The binder covered a surface made mostly of beta strands, edged by loops and a short stretch of helix, on an Imm1 family immunity protein from Prauserella. The binder itself was a helical miniprotein of 74 residues.

Target sequence: MVALDAWYDHDGPTRVTTAAELDAVLDTVAAMSGPTLVAFNAADDPASAGLLNVGLDAERGVGVVHHAGRGRGYFSLGEASNVDTMLYYYMGSDTEFPPQSEIPVADVRRAAHEYFVNGALPASVIRWQRDERSTV

Starting binder sequence: MAEKIIEYLKELKEKGKWDLLDVSHARREVFSVEKFSEKDKKEIIDLLNELAEKSDESIKIALEQLIKNYVKKQ

Folding the sequences together gives this model.
Amino acid sequence: MVALDAWYDHDGPTRVTTAAELDAVLDTVAAMSGPTLVAFNAADDPASAGLLNVGLDAERGVGVVHHAGRGRGYFSLGEASNVDTMLYYYMGSDTEFPPQSEIPVADVRRAAHEYFVNGALPASVIRWQRDERSTV
Amino acid sequence: MAEKIIEYLKELKEKGKWDLLDVSHARREVFSVEKFSEKDKKEIIDLLNELAEKSDESIKIALEQLIKNYVKKQ
Repeated sequence: MVALDAWYDHDGPTRVTTAAELDAVLDTVAAMSGPTLVAFNAADDPASAGLLNVGLDAERGVGVVHHAGRGRGYFSLGEASNVDTMLYYYMGSDTEFPPQSEIPVADVRRAAHEYFVNGALPASVIRWQRDERSTV
Repeated sequence: MAEKIIEYLKELKEKGKWDLLDVSHARREVFSVEKFSEKDKKEIIDLLNELAEKSDESIKIALEQLIKNYVKKQ
């Protein structure tokens, strides 16, 4: 497990050091109005872990995941027939997610826990598509 | 390494639009640098402030936190 910083409000990061604290953050974000994002980074060695952005829309039972890693980005890939760009809000700032990026909320939460456990791209519980705009 | 961060930030500035995901990629690259020269640090901070000035409040705060919590410490 790796200690995380969670960014979802203007009071600075919430530190996550246990699975229960991770669930508390996810529950807090899920309780917010509409599709909402939380940004995670590892507190130690954040370059190796990359950054995980988690979006939750509890009313619709779905969410999205984005991972910013070394020189590339990935979005979650679901099997939904959704052909529209989806909007999730980071503290009110709109963020576009590509078609087919939404997955069941249970899979979003499992992916967040895998990132917490391994400090890496959560590759075992969800499928990914490339973020084509991401290069450095 | 600092050259790639500077190039990326200049590209965002030229593009004129950025969101949390662009900031996440910038943060990831800042995290990968152990130490900046004072020249590179100043240039990165200047670019981040330019982006922040033209951002909505939430993205502005994220960019300012990147400066305060990471760039200035390296």

The binder's second helix lay across the target's strands near Leu51, Asn53 and His66, while its fourth helix met the target's Trp7, His10, Met91 and Ser93. All structures and outcomes here were computed predictions, with no experimental check. Each step changed the parent sequence, meaning the best binder so far, and was compared with it.

The first step put glutamate in place of Leu21, a second-helix residue nestled among the target's Asn53, His66, Phe75, Thr95, Phe97 and Arg133. The predicted verdict was that the change strongly destabilized binding. The variant could not be placed reliably on the target, perhaps because a charge is costly to bury beside aromatic rings.

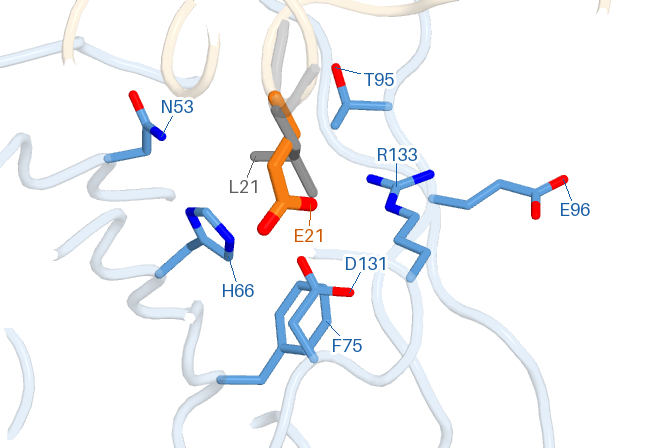
Glutamate (orange) in place of Leu21 (gray), laid onto the parent's pose, with target residues including His66, Phe75 and Arg133 in blue. In every panel, a dashed line is a polar contact in that particular model; the text goes by what most predictions agree on, which may be fewer bonds.

The next step combined histidine in place of Leu20, which touched the target's Ala39, Asn53 and Tyr90, with glutamine in place of Asp56, a loop residue hydrogen-bonded to the target's Ser93. Modeling suggested that the binder lost affinity. Gln56 kept that bond, while His20 bonded to Asn53 and stayed against Tyr90 but left Ala39. A polar ring may suit this patch poorly, though either change could have been responsible.

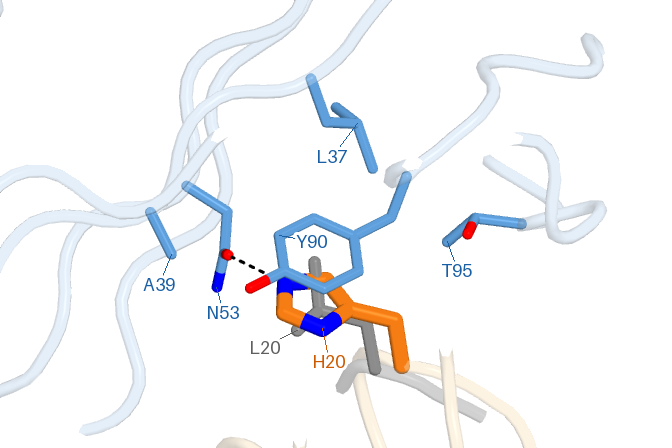
Histidine in place of Leu20, with the target's Ala39, Asn53 and Tyr90.

Tyrosine in place of Asp19 was then paired with asparagine in place of Asp22. The loop residue Asp19 formed a salt bridge with the target's Arg133, which Asp22 only grazed. This variant was predicted to be a far worse binder than the parent sequence. No dependable binding mode emerged, and removing both negative charges near the arginine was a plausible cause.

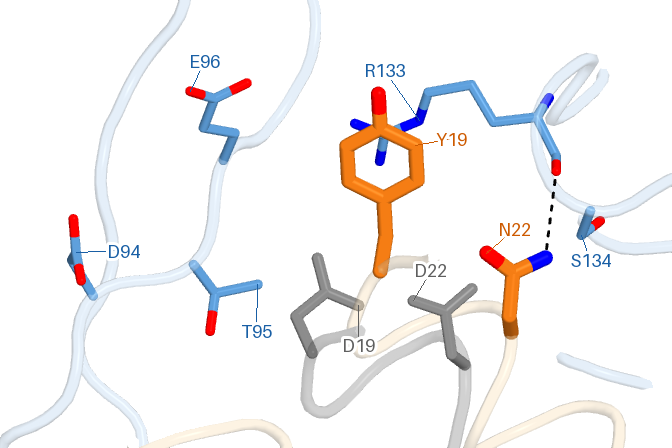
Tyrosine in place of Asp19 and asparagine in place of Asp22, near the target's Thr95, Glu96 and Arg133.

Isoleucine went in place of Ser24, a second-helix residue hydrogen-bonded to the target's Asn53. The change left the binder much weaker in the prediction. Ile24 touched the target's Leu51 instead, and the binder's Leu20 and Leu21 also lost contact with Asn53. The branched side chain could not make the bond and probably crowded the helix.

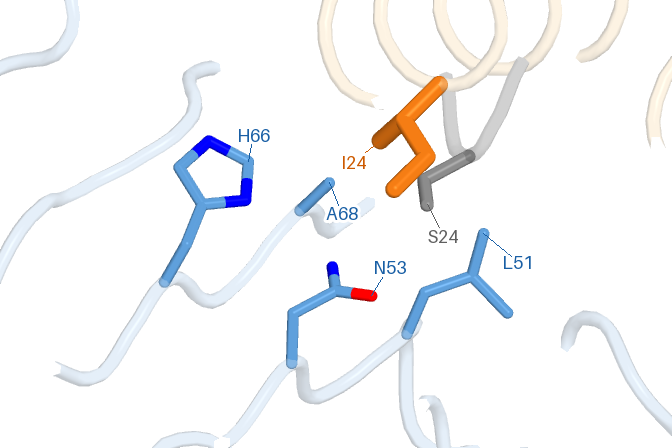
Isoleucine in place of Ser24, with the target's Leu51, Asn53 and His66.

Asparagine in place of Ile59 altered a fourth-helix residue resting against the target's Ser93. With this change, the target was expected to find the binder a looser partner. Asn59 only brushed the target's Tyr90 and Ser93, and the binder's Ser58 lost its hydrogen bond to the backbone of the target's Met91. Nonpolar bulk seemed to help seat this helix.

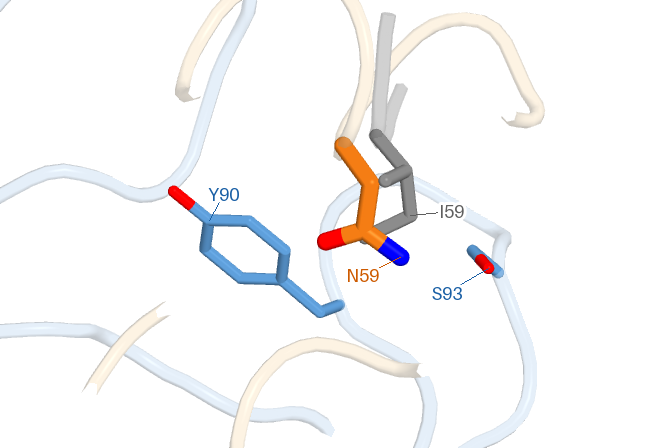
Asparagine in place of Ile59, with the target's Tyr90 and Ser93.

Glutamine was tried in place of Arg27, which hydrogen-bonded to the target's Asn41 and lay against its Leu51. The computed verdict was roughly neutral for binding, and the parent sequence stayed. Gln27 kept the Leu51 contact without the bond, suggesting that neither the bond nor the charge mattered much here.

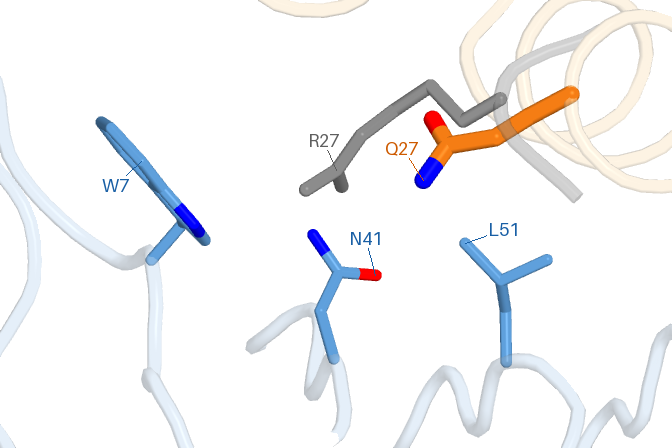
Glutamine in place of Arg27, with the target's Trp7, Asn41 and Leu51.

Next came alanine in place of Arg28, a second-helix residue that touched the target's Ala47, Leu51, Gly69 and Arg70 and hydrogen-bonded to the Ala47 backbone. Modeling suggested that the binder gained affinity, and the variant became the parent sequence. Ala28 sat against the target's Ala68 and Gly69, while the binder's Glu29 newly reached the target's Arg70 and bonded to its Gly71 backbone. Removing a long, positive side chain beside Arg70 probably let the helix fit more closely.

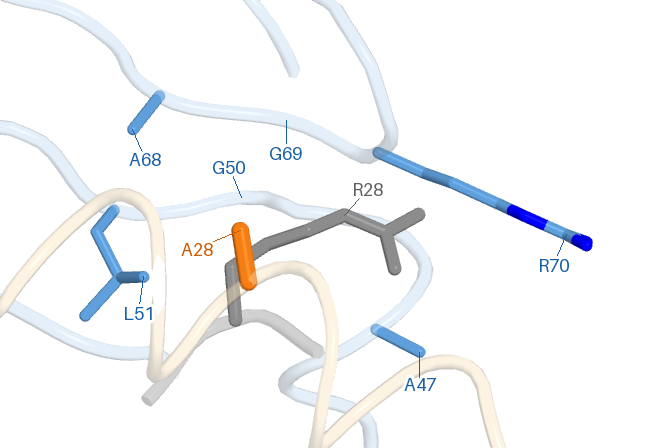
Alanine in place of Arg28, with the target's Ala47, Ala68, Gly69 and Arg70.

Glutamate in place of Asp19 came with tryptophan in place of Phe31. Asp19 touched the target's Thr95 and paired with its Arg133, and Phe31 lay against the target's Pro46, Ala47 and Leu51. The variant was modeled as a worse binder than the parent sequence. Glu19 kept its contacts and added a bond to the target's Glu96 backbone, and Trp31 additionally reached the target's Asn41 and Gly50. The binder's Arg27 lost its bond to Asn41, but that had been tolerated earlier, so the contacts did not explain the decline.

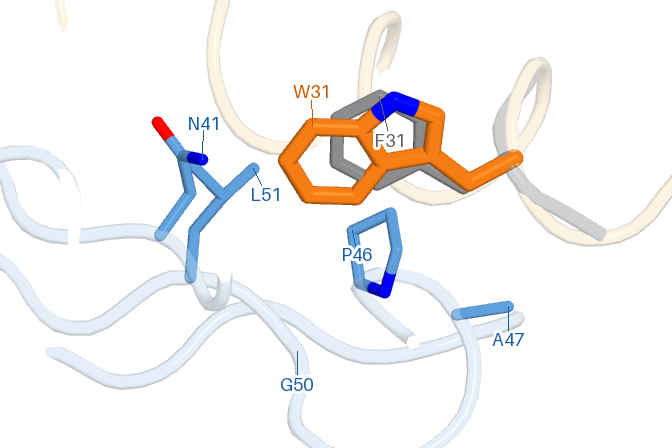
Tryptophan in place of Phe31, with the target's Asn41, Pro46, Ala47 and Leu51.

Isoleucine was tried in place of Leu20, the neighbor of the target's Ala39, Asn53 and Tyr90. This left the binder about equally good in the prediction, and the change was not kept. Ile20 touched only Tyr90, which suggested that a nonpolar side chain there was enough without an exact fit.

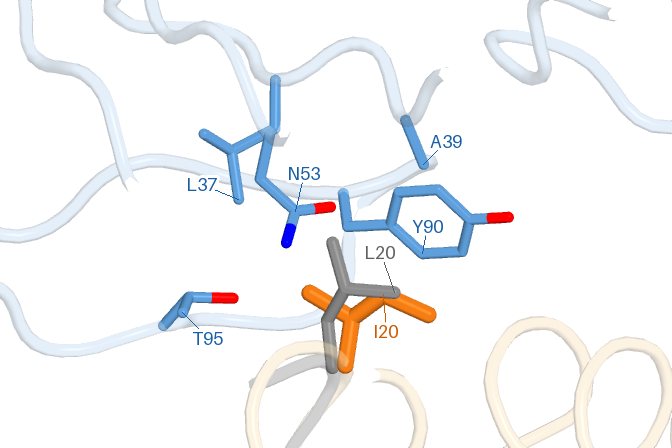
Isoleucine in place of Leu20, with the target's Ala39, Asn53 and Tyr90.

Glycine went in place of Leu21, whose surroundings included the target's His66, Phe75, Thr95 and Phe97. The target was expected to find this binder an essentially unchanged partner, and the parent sequence stayed. Gly21 hardly met the target, but the binder's Lys17 formed a salt bridge with the target's Glu96, and its Asp19 bonded to that residue's backbone. Leaving the pocket empty apparently cost less than putting a charge in it.

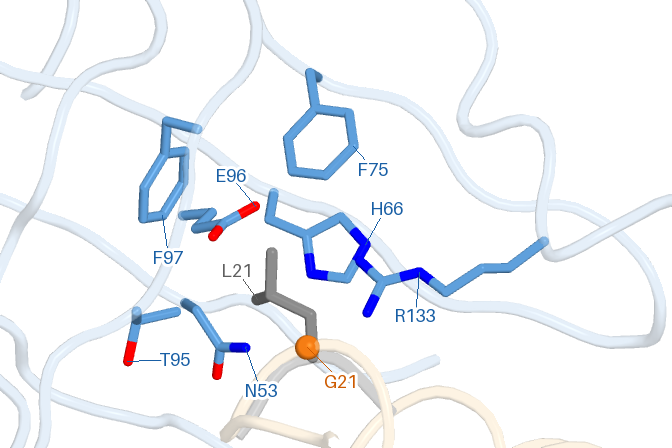
Glycine in place of Leu21, with the target's His66, Phe75, Glu96 and Phe97.

Phenylalanine in place of Leu20 was combined with tryptophan in place of Ser58. Leu20 touched the target's Ala39, Asn53 and Tyr90, and Ser58, on the fourth helix, bonded to the target's Met91 backbone. The predicted verdict was stabilizing for binding, and both changes entered the parent sequence. Phe20 lay against Ala39 and Tyr90, Trp58 spread over the target's Met91, Gly92 and Ser93, and the binder's Tyr70 reached the target's Trp7. The rings probably covered this part of the target more fully, though neither change was tested alone.

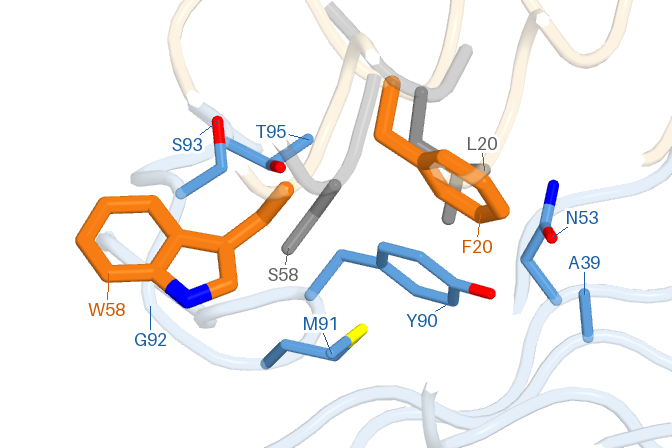
Phenylalanine in place of Leu20 and tryptophan in place of Ser58, with the target's Ala39, Tyr90, Met91, Gly92 and Ser93.

The following step put phenylalanine in place of Tyr8 and isoleucine in place of Phe31. Tyr8, on the first helix, skimmed the target's Ser134 and Val136, while Phe31 met the target's Asn41, Pro46, Ala47 and Leu51. Modeling suggested that the binder lost a great deal of affinity. Phe8 remained peripheral, and Ile31 touched only the target's Asp45 and Ala47. Losing the ring against Pro46 and Leu51 seemed the likelier cause, but the changes were not separated.

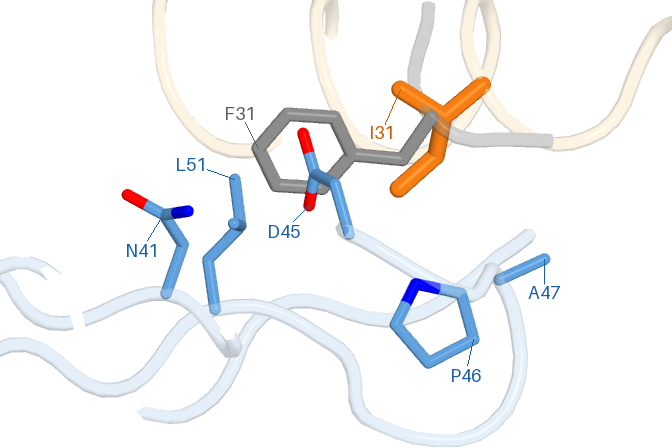
Isoleucine in place of Phe31, with the target's Asp45, Pro46, Ala47 and Leu51.

Glutamate was put in place of Gln65, a fourth-helix residue lying against the target's Trp7. The variant was predicted to bind far worse than the parent sequence. Glu65 kept only a faint contact with the ring. Since the two side chains are nearly the same shape, the negative charge was the probable cause, beside an aromatic ring and near the target's Asp9.

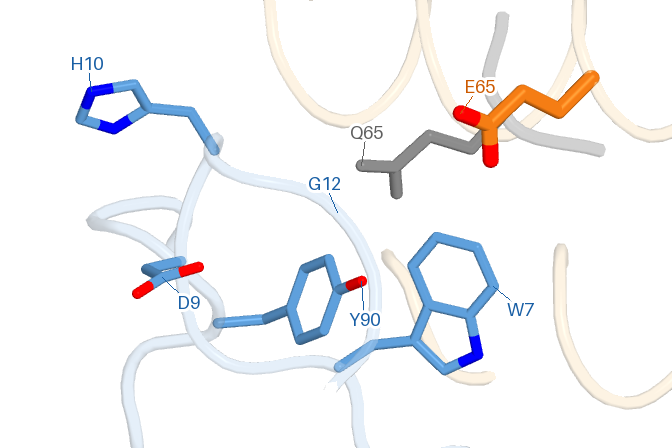
Glutamate in place of Gln65, with the target's Trp7, Asp9 and His10.

Isoleucine was tried in place of His25, a second-helix residue that in this parent hydrogen-bonded to the target's His66 and Asp131 and touched its Ala68 and Arg133. The change left a much weaker binder in the model. Ile25 kept only the Arg133 contact. The site seemed to need the histidine ring, which can both donate and accept hydrogen bonds.

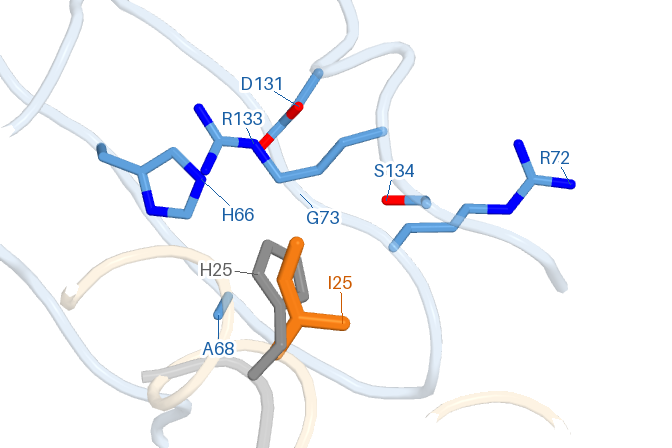
Isoleucine in place of His25, with the target's His66, Ala68, Asp131 and Arg133.

Leucine in place of His25, the partner of the target's His66 and Asp131, came with tyrosine in place of Arg27, which touched the target's Trp7 and Leu51 and bonded to its Asn41. The target was expected to find this variant a looser partner. Leu25 touched His66 and the target's Arg133 without hydrogen bonding, and Tyr27 kept only Leu51. Losing the histidine's bonds may again have mattered, although the tyrosine's share was unknown.

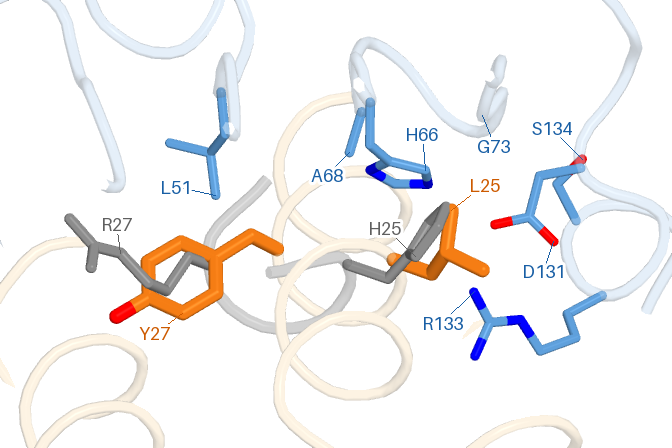
Leucine in place of His25 and tyrosine in place of Arg27, with the target's Leu51, His66, Asp131 and Arg133.

Glutamine went in place of Glu7, a first-helix residue touching the target's Val136. The computed verdict was about neutral for binding, and the change was not carried forward. Gln7 had no lasting contact with the target, so this touch at the rim probably contributed little.

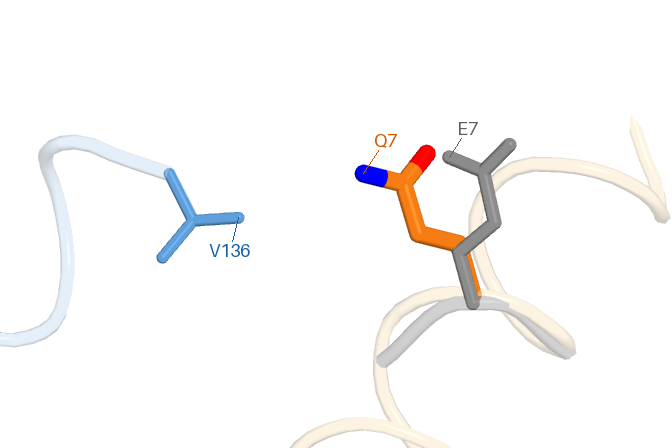
Glutamine in place of Glu7, with the target's Val136.

Arginine in place of Asp22, by now salt-bridged to the target's Arg133, was paired with asparagine in place of His25, which bonded to the target's His66 and Asp131. Modeling suggested a large loss of affinity. Arg22 paired with Asp131 but sat close to the like charge of Arg133, and Asn25 touched only the target's Ser134. Repulsion, the missing histidine bonds, or both could have accounted for the result.

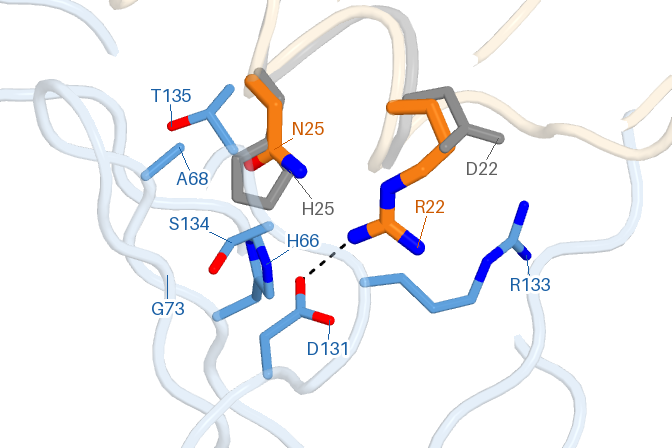
Arginine in place of Asp22 and asparagine in place of His25, with the target's His66, Asp131, Arg133 and Ser134.

Phenylalanine was put in place of Ile61, on the fourth helix against the target's His10 and Met91. The variant was predicted to be a worse binder than the parent sequence. Phe61 kept both contacts, but the binder's Tyr70 left the target's Trp7. The larger ring may have nudged the helix, though the contacts gave no clear explanation.

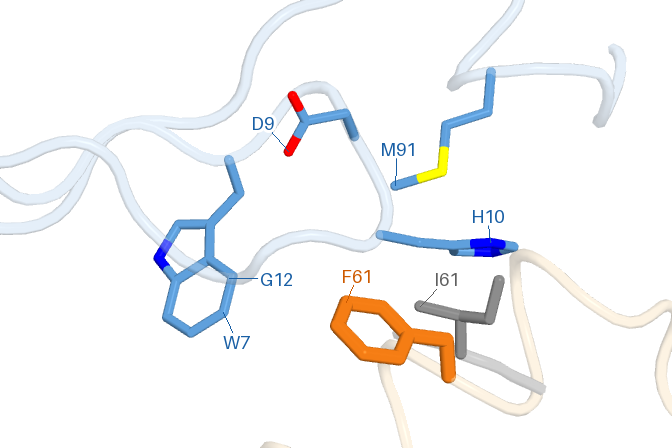
Phenylalanine in place of Ile61, with the target's Trp7, His10 and Met91.

Threonine was tried in place of Leu21, still enclosed by the target's Asn53, His66, Phe75, Thr95, Phe97 and Arg133. This left the binder much weaker in the prediction. Thr21 bonded to Arg133 but lost Asn53 and Phe97. The Glu96 interactions seen with glycine reappeared, so they alone could not explain why glycine was tolerated. Taken with the glutamate result, this suggested that polar side chains suited the pocket worse than none at all.

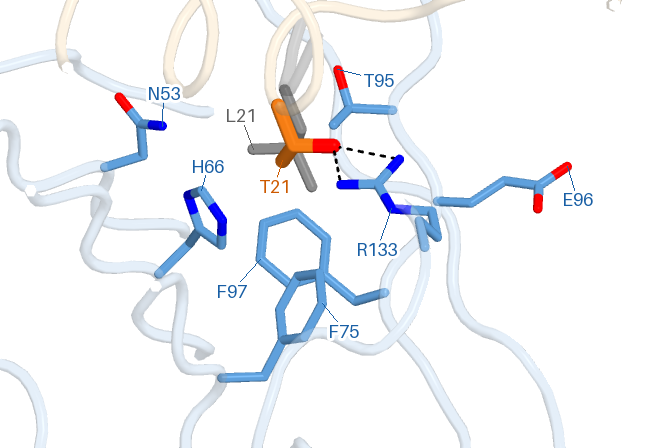
Threonine in place of Leu21, with the target's His66, Phe75, Phe97 and Arg133.

The best design overall carried phenylalanine in place of Leu20, alanine in place of Arg28 and tryptophan in place of Ser58. It was predicted to bind better than the starting design, with a confidently modeled interface.

Final binder sequence: MAEKIIEYLKELKEKGKWDFLDVSHARAEVFSVEKFSEKDKKEIIDLLNELAEKSDEWIKIALEQLIKNYVKKQ

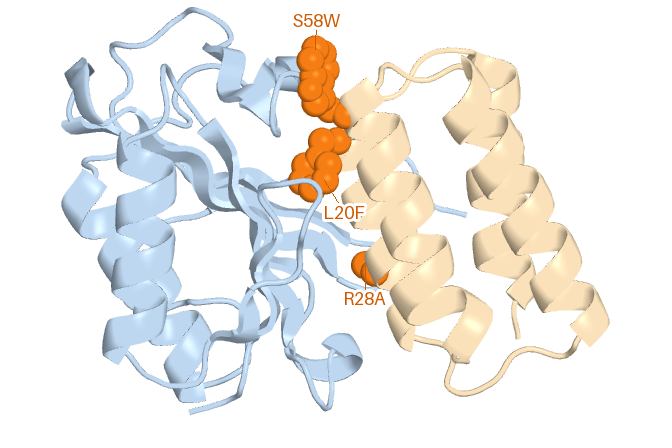
The whole final complex, with the target pale blue, the binder pale orange and the side chains that differ from the start as orange spheres.

The predictions favored a binder whose second helix offered this target a mix of nonpolar and well-placed polar side chains. They favored a nonpolar residue at 20 against the target's Tyr90, serine at 24 bonded to its Asn53, histidine at 25 bonded to its His66 and Asp131, and a small residue at 28 over its Ala68 and Gly69. Leucine suited position 21, where glycine was tolerated and polar side chains were not. Changes made only in pairs also pointed toward phenylalanine at 31 against the target's Pro46 and Leu51, and acidic residues at 19 and 22 beside its Arg133.

On the fourth helix, the predictions favored isoleucine at 59 and 61, neutral glutamine at 65 against the target's Trp7 and, together with Phe20, tryptophan at 58 over the target's Met91 to Ser93. Positions 7 and 27 accepted glutamine. The features to avoid were polar groups at 21 or 59, extra bulk at 24, 28 or 61, loss of the histidine at 25, negative charge at 65 and probably positive charge beside the target's Arg133.